The starting design was a 123-residue nanobody (VHH) modelled against a cold-shock protein, where it sat across the target's β-strands and a neighbouring loop. All structures and binding effects described here were predicted by computation, and none was measured in an experiment.

Target sequence: MASTKGTIKRLVTAKGFGFIAAEDGSEYFFHQSACTSTPFDELREGQAVTFDKGQGPKGPRGENVRPA

Starting nanobody sequence: QVQLQESGGGLVQPGGSLRLSCAASGFTFSSYAMNWVRQAPGEGREWVSSISRSGGTTYYADSVKGRFTIARDNVKNTLYLLMDSLKSDDTAVYYCARAEGNYIGPLILLDSWGQGTQVTVSS

In silico complex, binder last:
């Protein structure tokens, strides 16, 4: 699967999710469980990341979110 | 005011096809990802499909993958759902919906909904 490049746009740290602004102009939801290699708490807004465009039973979501 | 109006529902036999449309107004349609969600009687809302703002990326729930096709026309401000190989389990009210902002994500993010169009699949 090809990875997608993006920038952490927003972190809702108290609730454990955030949004990544991708080059296609969309903002992708991700849950802290998608942060398998780097802890969610170590991510910062503005940070370059890569992720996979995935989905769960309730809709699209970013997966495998990690520093670029 | 964001307005979403679904149409194209109806009664169809198993194995049949329908094409749903959703006319959008009151916002810049081409700036937003769009979604189809359905709700059967007595059940919660079930995410069906999503499409990115350009139409370049599409997503489908496992229950509809390979049978349904989401599409959009950003000139006509219209979202579509082509439904093939319909089964009785597809019986539901189908809603088009949009998230606040241009988010792509789960159905809890959706804040603007149409009134829905009924699809009934019965033998």
């Amino acid at each position: 699967m090809a990875s997608t490049k993006g920038t952490i746009k927003r972190l809702v740290t108290a609730k454990g999710f955030g949004f990544i602004a991708a080059e296609d102009g969309s903002e992708y939801f991700f849950h802290q469980s998608a942060c398998t290699s780097t802890p969610f708490d170590e991510l910062r807004e503005g940070q370059a990341v890569t992720f996979d465009k995935g989905q769960g039973p309730k809709g699209p979501r970013g997966e495998n979110v990690r520093p670029a | 005011q964001v307005q979403l109006q679904e149409s194209g529902g109806g009664l169809v036999q198993p194995g049949g096809s329908l094409r749903l449309s959703c006319a959008a107004s009151g916002f810049t349609f081409s700036s937003y990802a769009m979604n189809w969600v359905r709700q059967a009687p007595g059940e919660g809302r079930e995410w069906v499909s999503s499409i990115s703002r350009s139409g370049g990326t599409t997503y489908y729930a496992d229950s509809v993958k390979g049978r349904f096709t989401i599409a959009r026309d950003n000139v006509k401000n219209t979202l579509y759902l082509l439904m093939d190989s319909l089964k009785s389990d597809d019986t539901a009210v189908y809603y088009c919906a949009r998230a606040e902002g241009n988010y792509i994500g789960p159905l809890i993010l959706l804040d603007s909904w149409g009134q829905g169009t009924q699809v009934t699949v019965s033998s």

Residues are numbered sequentially along each chain, not by an antibody scheme. The binder's CDR3 lay alongside a target strand, with main-chain hydrogen bonds from N102 to target E27, from I104 to target E27 and F29, and from L107 to K58 in the target loop. Binder Y103, I104, P106 and L109 covered a target surface that included F19, Y28, F29 and P60. Framework W47 and CDR2 residues S50 and Y59 gathered around target P60, while binder R53, T57 and Y60 formed hydrogen bonds with target G25, K53 and Q55, respectively.

## Step 1: S50T, R53T and I104T

With S50T, R53T and I104T, predicted affinity was much lower than for the starting design. Binder S50 had rested on target P60, R53 had bonded to the target G25 backbone, and I104 had nestled among target S26, Y28 and P60. The variant could not be placed reliably. A smaller, polar residue at 104 may suit that site poorly, but the changes were not separated.

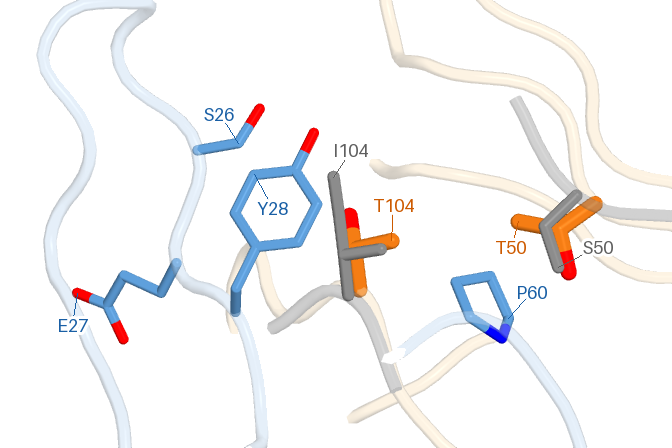
Binder I104T and S50T beside target S26, E27, Y28 and P60, with old side chains in gray, new ones in orange and target residues in blue. Dashes in these pictures mark polar contacts in a single prediction; the text goes by what most predictions agree on, which may be fewer bonds.

## Step 2: P106E

P106E ranked far worse than the starting design, which remained the current lead. The proline had lain against target F29 and K58, and no dependable binding arrangement emerged with glutamate. The ring's rigidity and nonpolar surface probably mattered more than any attraction to the lysine.

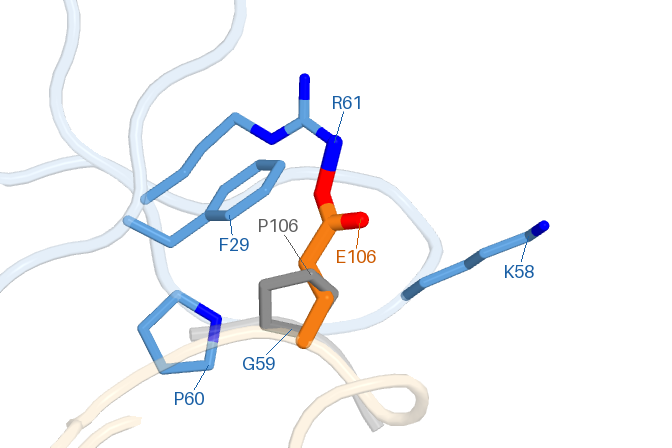
Binder P106E with target F29, K58, G59, P60 and R61.

## Step 3: N102I

The predicted effect of N102I was strongly negative. Binder N102 had hydrogen-bonded to the backbones of target G25 and E27; the variant's position was uncertain. Isoleucine has no amide to offer, and losing a polar anchor beside the paired strands is a plausible cause.

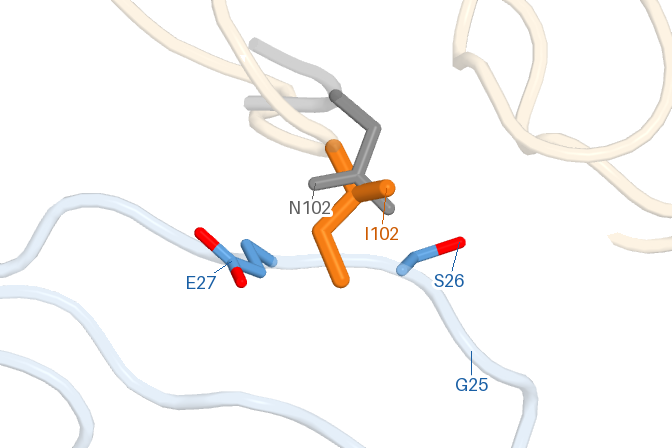
Binder N102I next to target G25, S26 and E27.

## Step 4: R53Y, N102H and P106W

Combining R53Y, N102H and P106W made the nanobody much less likely to bind, by the model. The changes replaced residues that had bonded to target G25, along with the proline against target F29 and K58. No trustworthy contacts could be assigned afterwards, so crowding by the new rings was only a possibility.

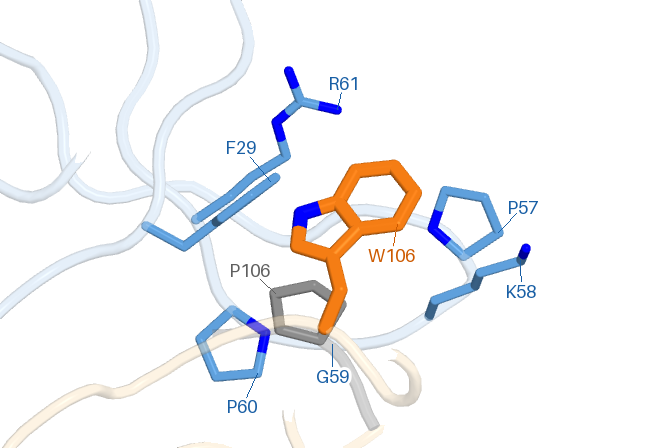
Binder P106W near target F29 and the stretch from P57 to R61.

## Step 5: G105K

G105K sharply lowered predicted affinity. Binder G105 had only grazed target F29, G59 and P60, yet with lysine the complex had no well-defined arrangement. Glycine may have been valuable because it takes little room and permits unusual backbone angles.

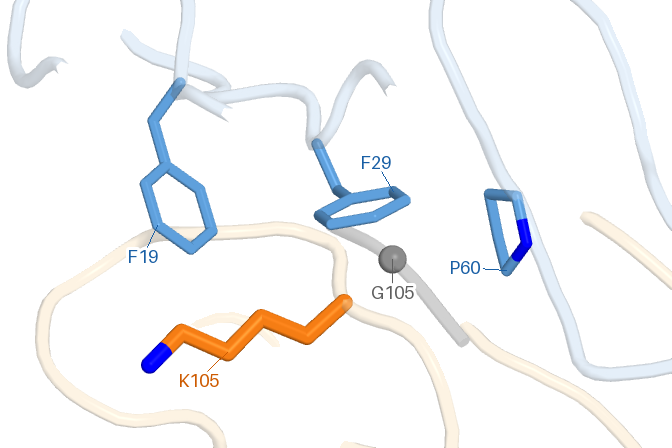
Binder G105K among target F19, F29 and P60.

## Step 6: G105A

The modelled interface deteriorated greatly with G105A. Alanine kept light contact with target F29 and P60 but no longer reached G59, and binder L107 gained packing against target K58. These small differences did not explain so large a decline. A backbone requirement for glycine would fit both this result and the lysine result.

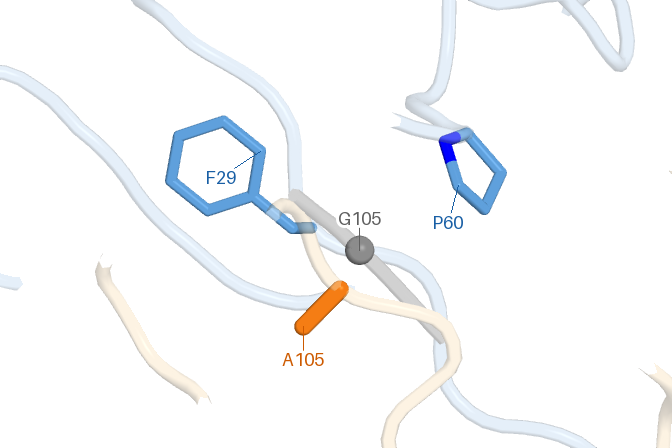
Binder G105A with target F29 and P60.

## Step 7: I104P

The I104P variant ranked far below the current lead. Binder I104 had combined side-chain packing with main-chain bonds to target E27 and F29, whereas the variant had no reliable placement. Proline lacks a backbone NH and restricts the chain's shape, so it probably disrupted the strand pairing.

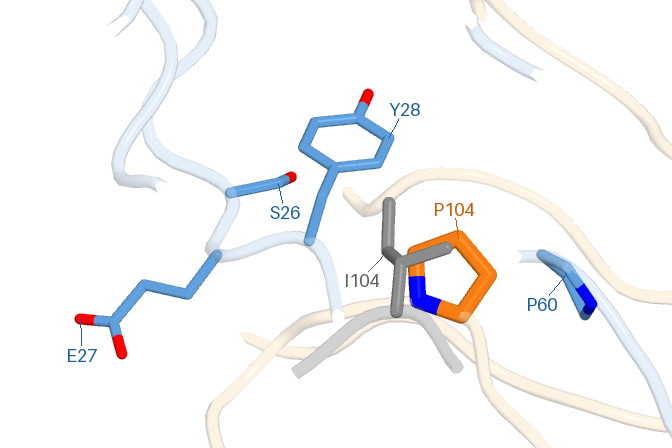
Binder I104P, overlaid on the earlier design's pose, with target S26, E27, Y28 and P60.

## Step 8: R53L, N102R and P106V

Together, R53L, N102R and P106V had a large negative predicted effect. The original residues had supplied hydrogen bonds to target G25 and E27 and packing against F29 and K58; what their replacements touched was unresolved. Valine is nonpolar like proline but lacks its ring constraint, although its share of the loss could not be isolated.

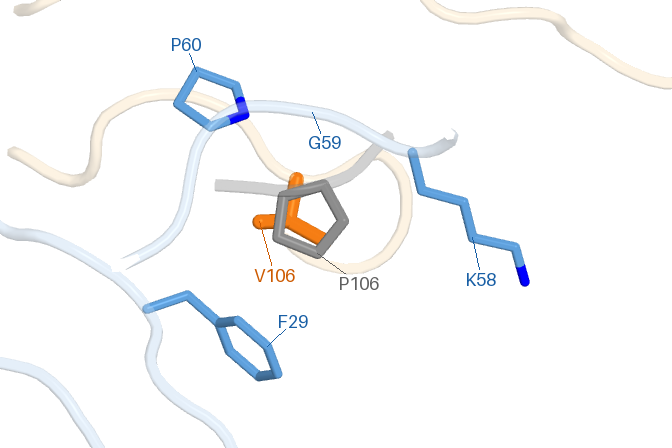
Binder P106V beside target F29, K58, G59 and P60.

## Step 9: G105L

By the model, G105L left the nanobody far less likely to bind. Glycine's glancing contacts with target F29, G59 and P60 gave way to an uncertain complex. Charged, small and bulky nonpolar side chains had now all fared badly here, suggesting a need for glycine itself.

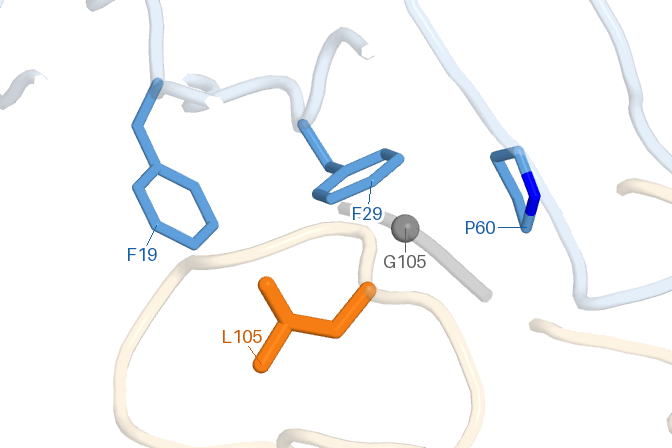
Binder G105L near target F19, F29 and P60.

## Step 10: Y59L, N102L and L107E

Predicted affinity was far lower after Y59L, N102L and L107E. Binder Y59 had leaned on target P60, N102 had bonded to target G25 and E27, and the L107 backbone had bonded to target K58. No convincing complex was obtained. Removing the amide at 102 may have been enough, as step 3 suggested, but the other changes could have contributed.

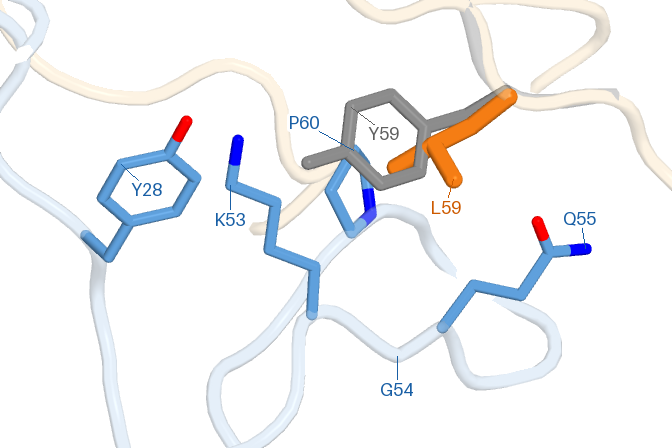
Binder Y59L, superimposed on the earlier design's pose, with target Y28, K53, G54, Q55 and P60.

## Step 11: R53S, N102P and L109T

A variant carrying R53S, N102P and L109T ranked much worse. Binder R53 and N102 had bonded to target G25, and L109 had covered target F19 and F29; the new contacts could not be established. Proline may have disturbed the strand pairing, and threonine offers less nonpolar surface to aromatic rings, but neither was tested alone.

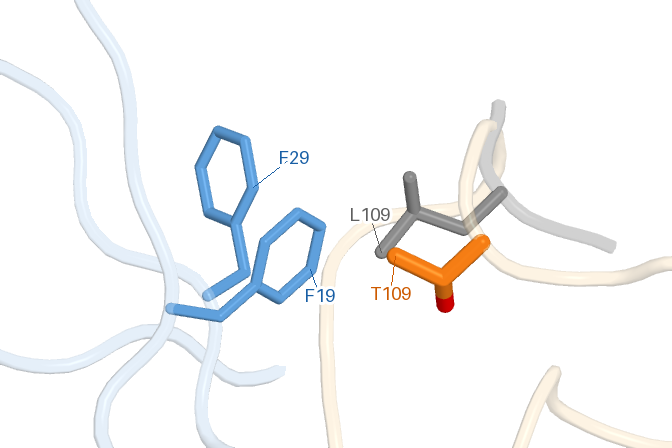
Binder L109T, laid onto the earlier design's pose, beside target F19 and F29.

## Step 12: Y59T, Y103F and G105V

Y59T, Y103F and G105V jointly made the modelled interface deteriorate severely, leaving the starting design as the current lead. Binder Y59 had contacted target P60, and Y103 had lain over target F19 and E27. The variant's orientation was unreliable. Loss of G105 was a likely contributor, given the single changes at that position.

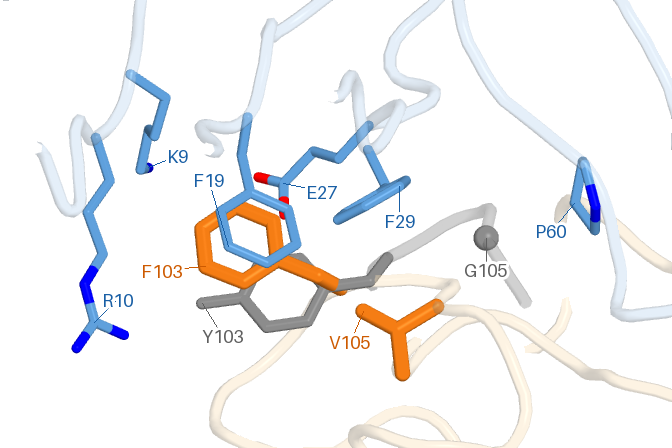
Binder Y103F and G105V with target residues including R10, F19, E27, F29 and P60.

## Step 13: I104L

Predicted affinity was higher with I104L, and this variant became the current lead. Leucine preserved the main-chain bonds to target E27 and F29 and the packing against Y28 and P60, while giving up packing against S26. Elsewhere, binder Y59 gained a hydrogen bond to target Y28 and packed against Y28 and Q55, although binder L107 lost its backbone bond to target K58.

Leucine is about as large and nonpolar as isoleucine but branches farther from the backbone. That shape may have let CDR3 and Y59 fit together more closely around target Y28.

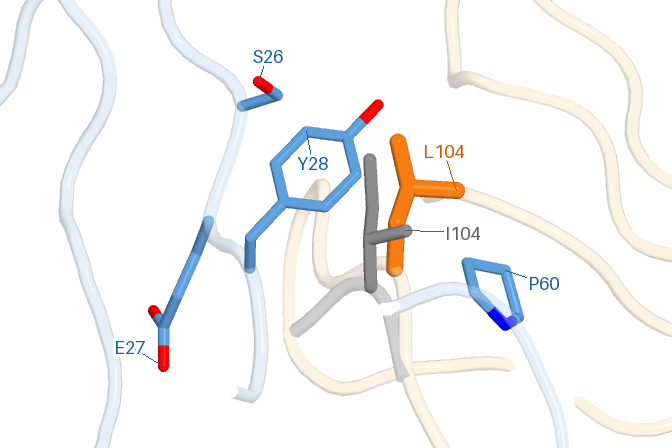
Binder I104L among target S26, E27, Y28 and P60.

## Step 14: I108E

Added to the I104L design, I108E had a negative predicted effect and was not kept at this step. Isoleucine had covered target F17, F19 and F29, whereas glutamate lay against target K58 and formed a salt bridge with it. Binder L107 recovered its backbone bond to K58, and L109 gained packing against target F29. However, binder Y59 lost packing against target Y28 and Q55, as did binder N102 against target S26. In this setting, the new charge pair apparently did not repay the lost packing.

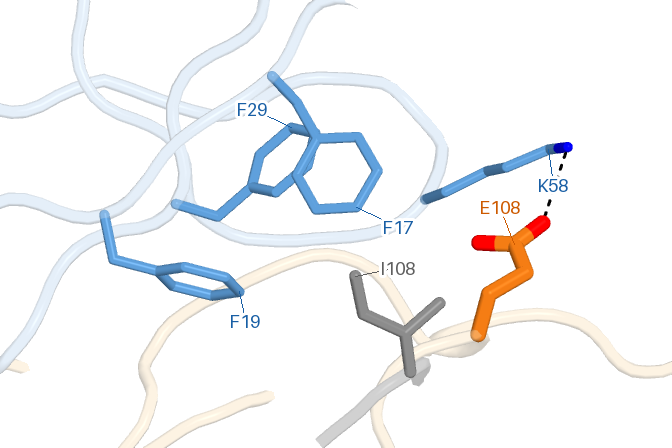
Binder I108E with target F17, F19, F29 and K58.

## Step 15: R53S, Y103V and I108E

The combination of R53S, Y103V and I108E ranked better than the I104L design and replaced it as the current lead. Binder R53 had by then only brushed target D24 and G25, and serine made no persistent contact. V103 kept the tyrosine's packing against target F19 and E27, but not F29. E108 again exchanged the aromatic patch for a salt bridge with target K58, accompanied by the same gains at binder L107 and L109. Binder E100 also formed a salt bridge with target R10, while Y59 lost packing against target G54 and Q55.

Because I108E alone had ranked worse, the reversal depended on R53S, Y103V or both. One possibility is that the smaller residue at 103 gave target R10 room to approach E100.

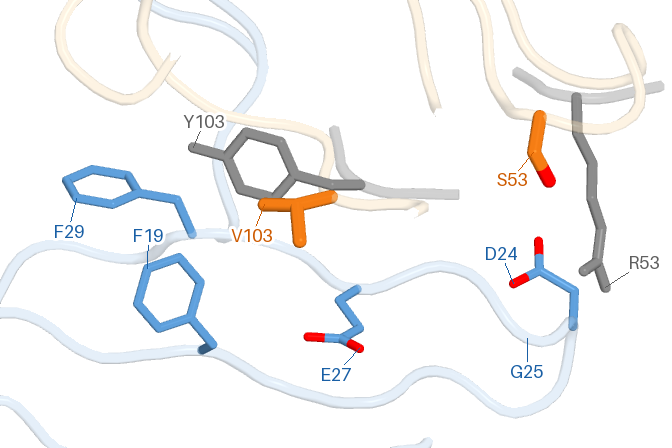
Binder Y103V and R53S with target F19, D24, G25, E27 and F29.

## Step 16: S52N

The modelled interface improved with S52N, which was carried forward into the current lead. Binder S52 had made no lasting contact, whereas asparagine hydrogen-bonded to target S26. Its longer side chain probably reached a polar partner that serine could not, and this seems to have outweighed the loss of the hydrogen bond between binder Y59 and target Y28.

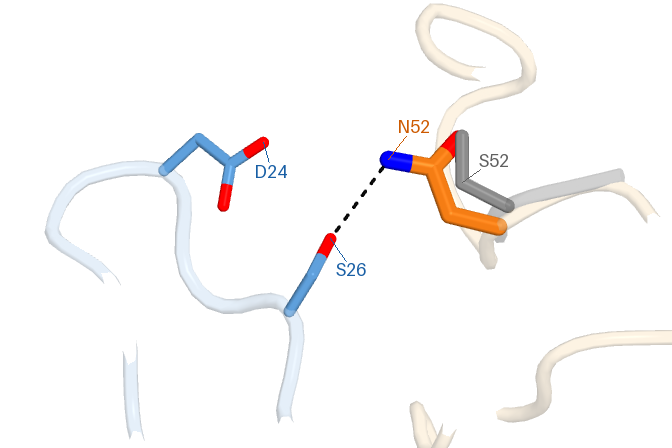
Binder S52N near target D24 and S26.

## Step 17: N102L, G105N and P106A

Introducing N102L, G105N and P106A gave much lower predicted affinity than the current lead. The changes removed the amide beside target G25, the glycine skirting target F29 and K58 to P60, and the proline resting on F29 and K58. The variant could not be positioned with confidence. Each site had been sensitive to single changes, so any of them could have contributed.

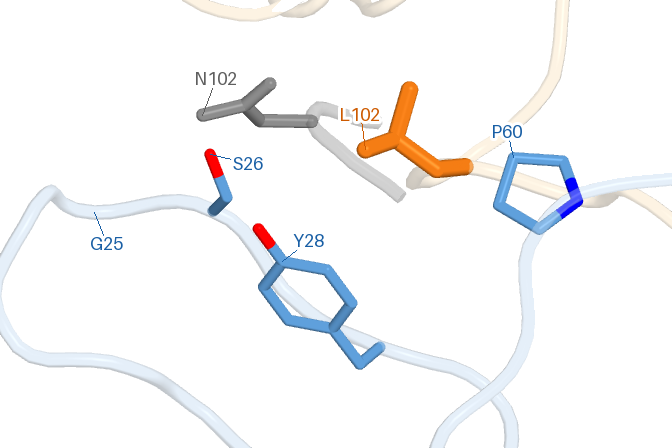
Binder N102L, overlaid on the earlier design's pose, with target G25, S26, Y28 and P60.

## Step 18: L104A, G105F and L107W

With L104A, G105F and L107W, the nanobody was far less likely to bind, by the model. Binder L104 had fitted against target Y28 and P60, G105 had passed close to target F29, and L107 had bonded to the target K58 backbone. No dependable arrangement remained. Less packing at 104 and added bulk at 105 were plausible causes, but their effects could not be separated.

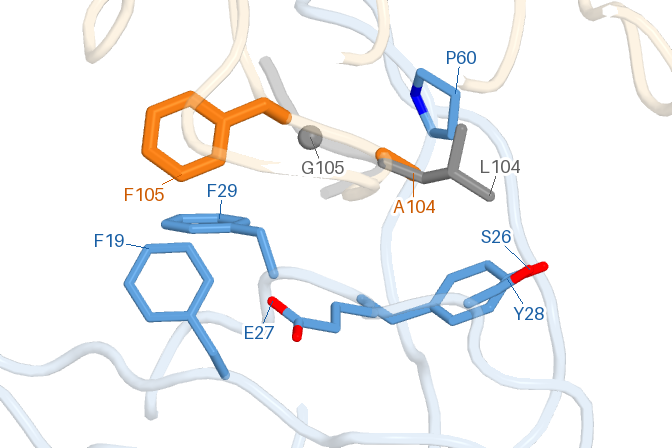
Binder L104A and G105F among target F19, S26, E27, Y28, F29 and P60.

## The resulting design

The best design overall came from step 16 and carried S52N, R53S, Y103V, I104L and I108E. It ranked far better than the start, and its interface was predicted with confidence.

Final nanobody sequence: QVQLQESGGGLVQPGGSLRLSCAASGFTFSSYAMNWVRQAPGEGREWVSSINSSGGTTYYADSVKGRFTIARDNVKNTLYLLMDSLKSDDTAVYYCARAEGNVLGPLELLDSWGQGTQVTVSS

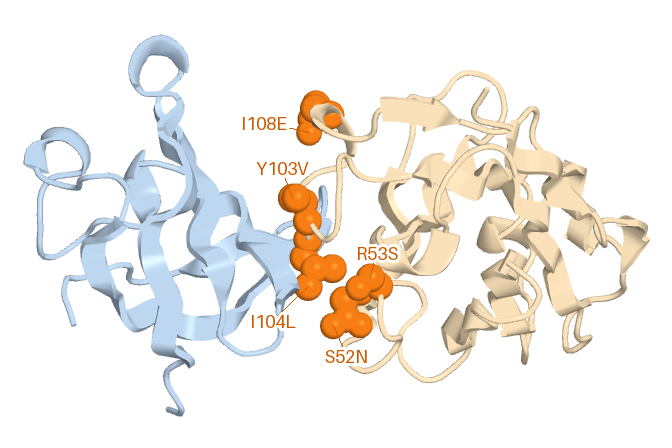
The whole final complex, with the target in pale blue, the binder in pale orange and the side chains that differ from the start as orange spheres.

## What the target favored

The predictions favored a CDR3 whose backbone paired with target E27 and F29 and also bonded to K58. Its core was asparagine at 102 to reach target G25, leucine at 104 against target Y28 and P60, glycine at 105, and proline at 106 against target F29 and K58. Nonpolar side chains at binder 103 and 109 covered target F19, and aromatic W47 and Y59 lay against target Q55 and P60, although these positions were not tested singly.

Gains came from adjusting the shape at 104 and from changes around this core. Asparagine at binder 52 added a hydrogen bond to target S26. Glutamates at binder 100 and 108 paired with target R10 and K58, but I108E was favored only in company with R53S and Y103V.

The predictions argued against replacing binder G105, even with alanine, and against proline at 104, a nonpolar residue at 102 or glutamate at 106. They also cautioned against trading packing on the target's phenylalanines for a salt bridge without considering the surrounding residues.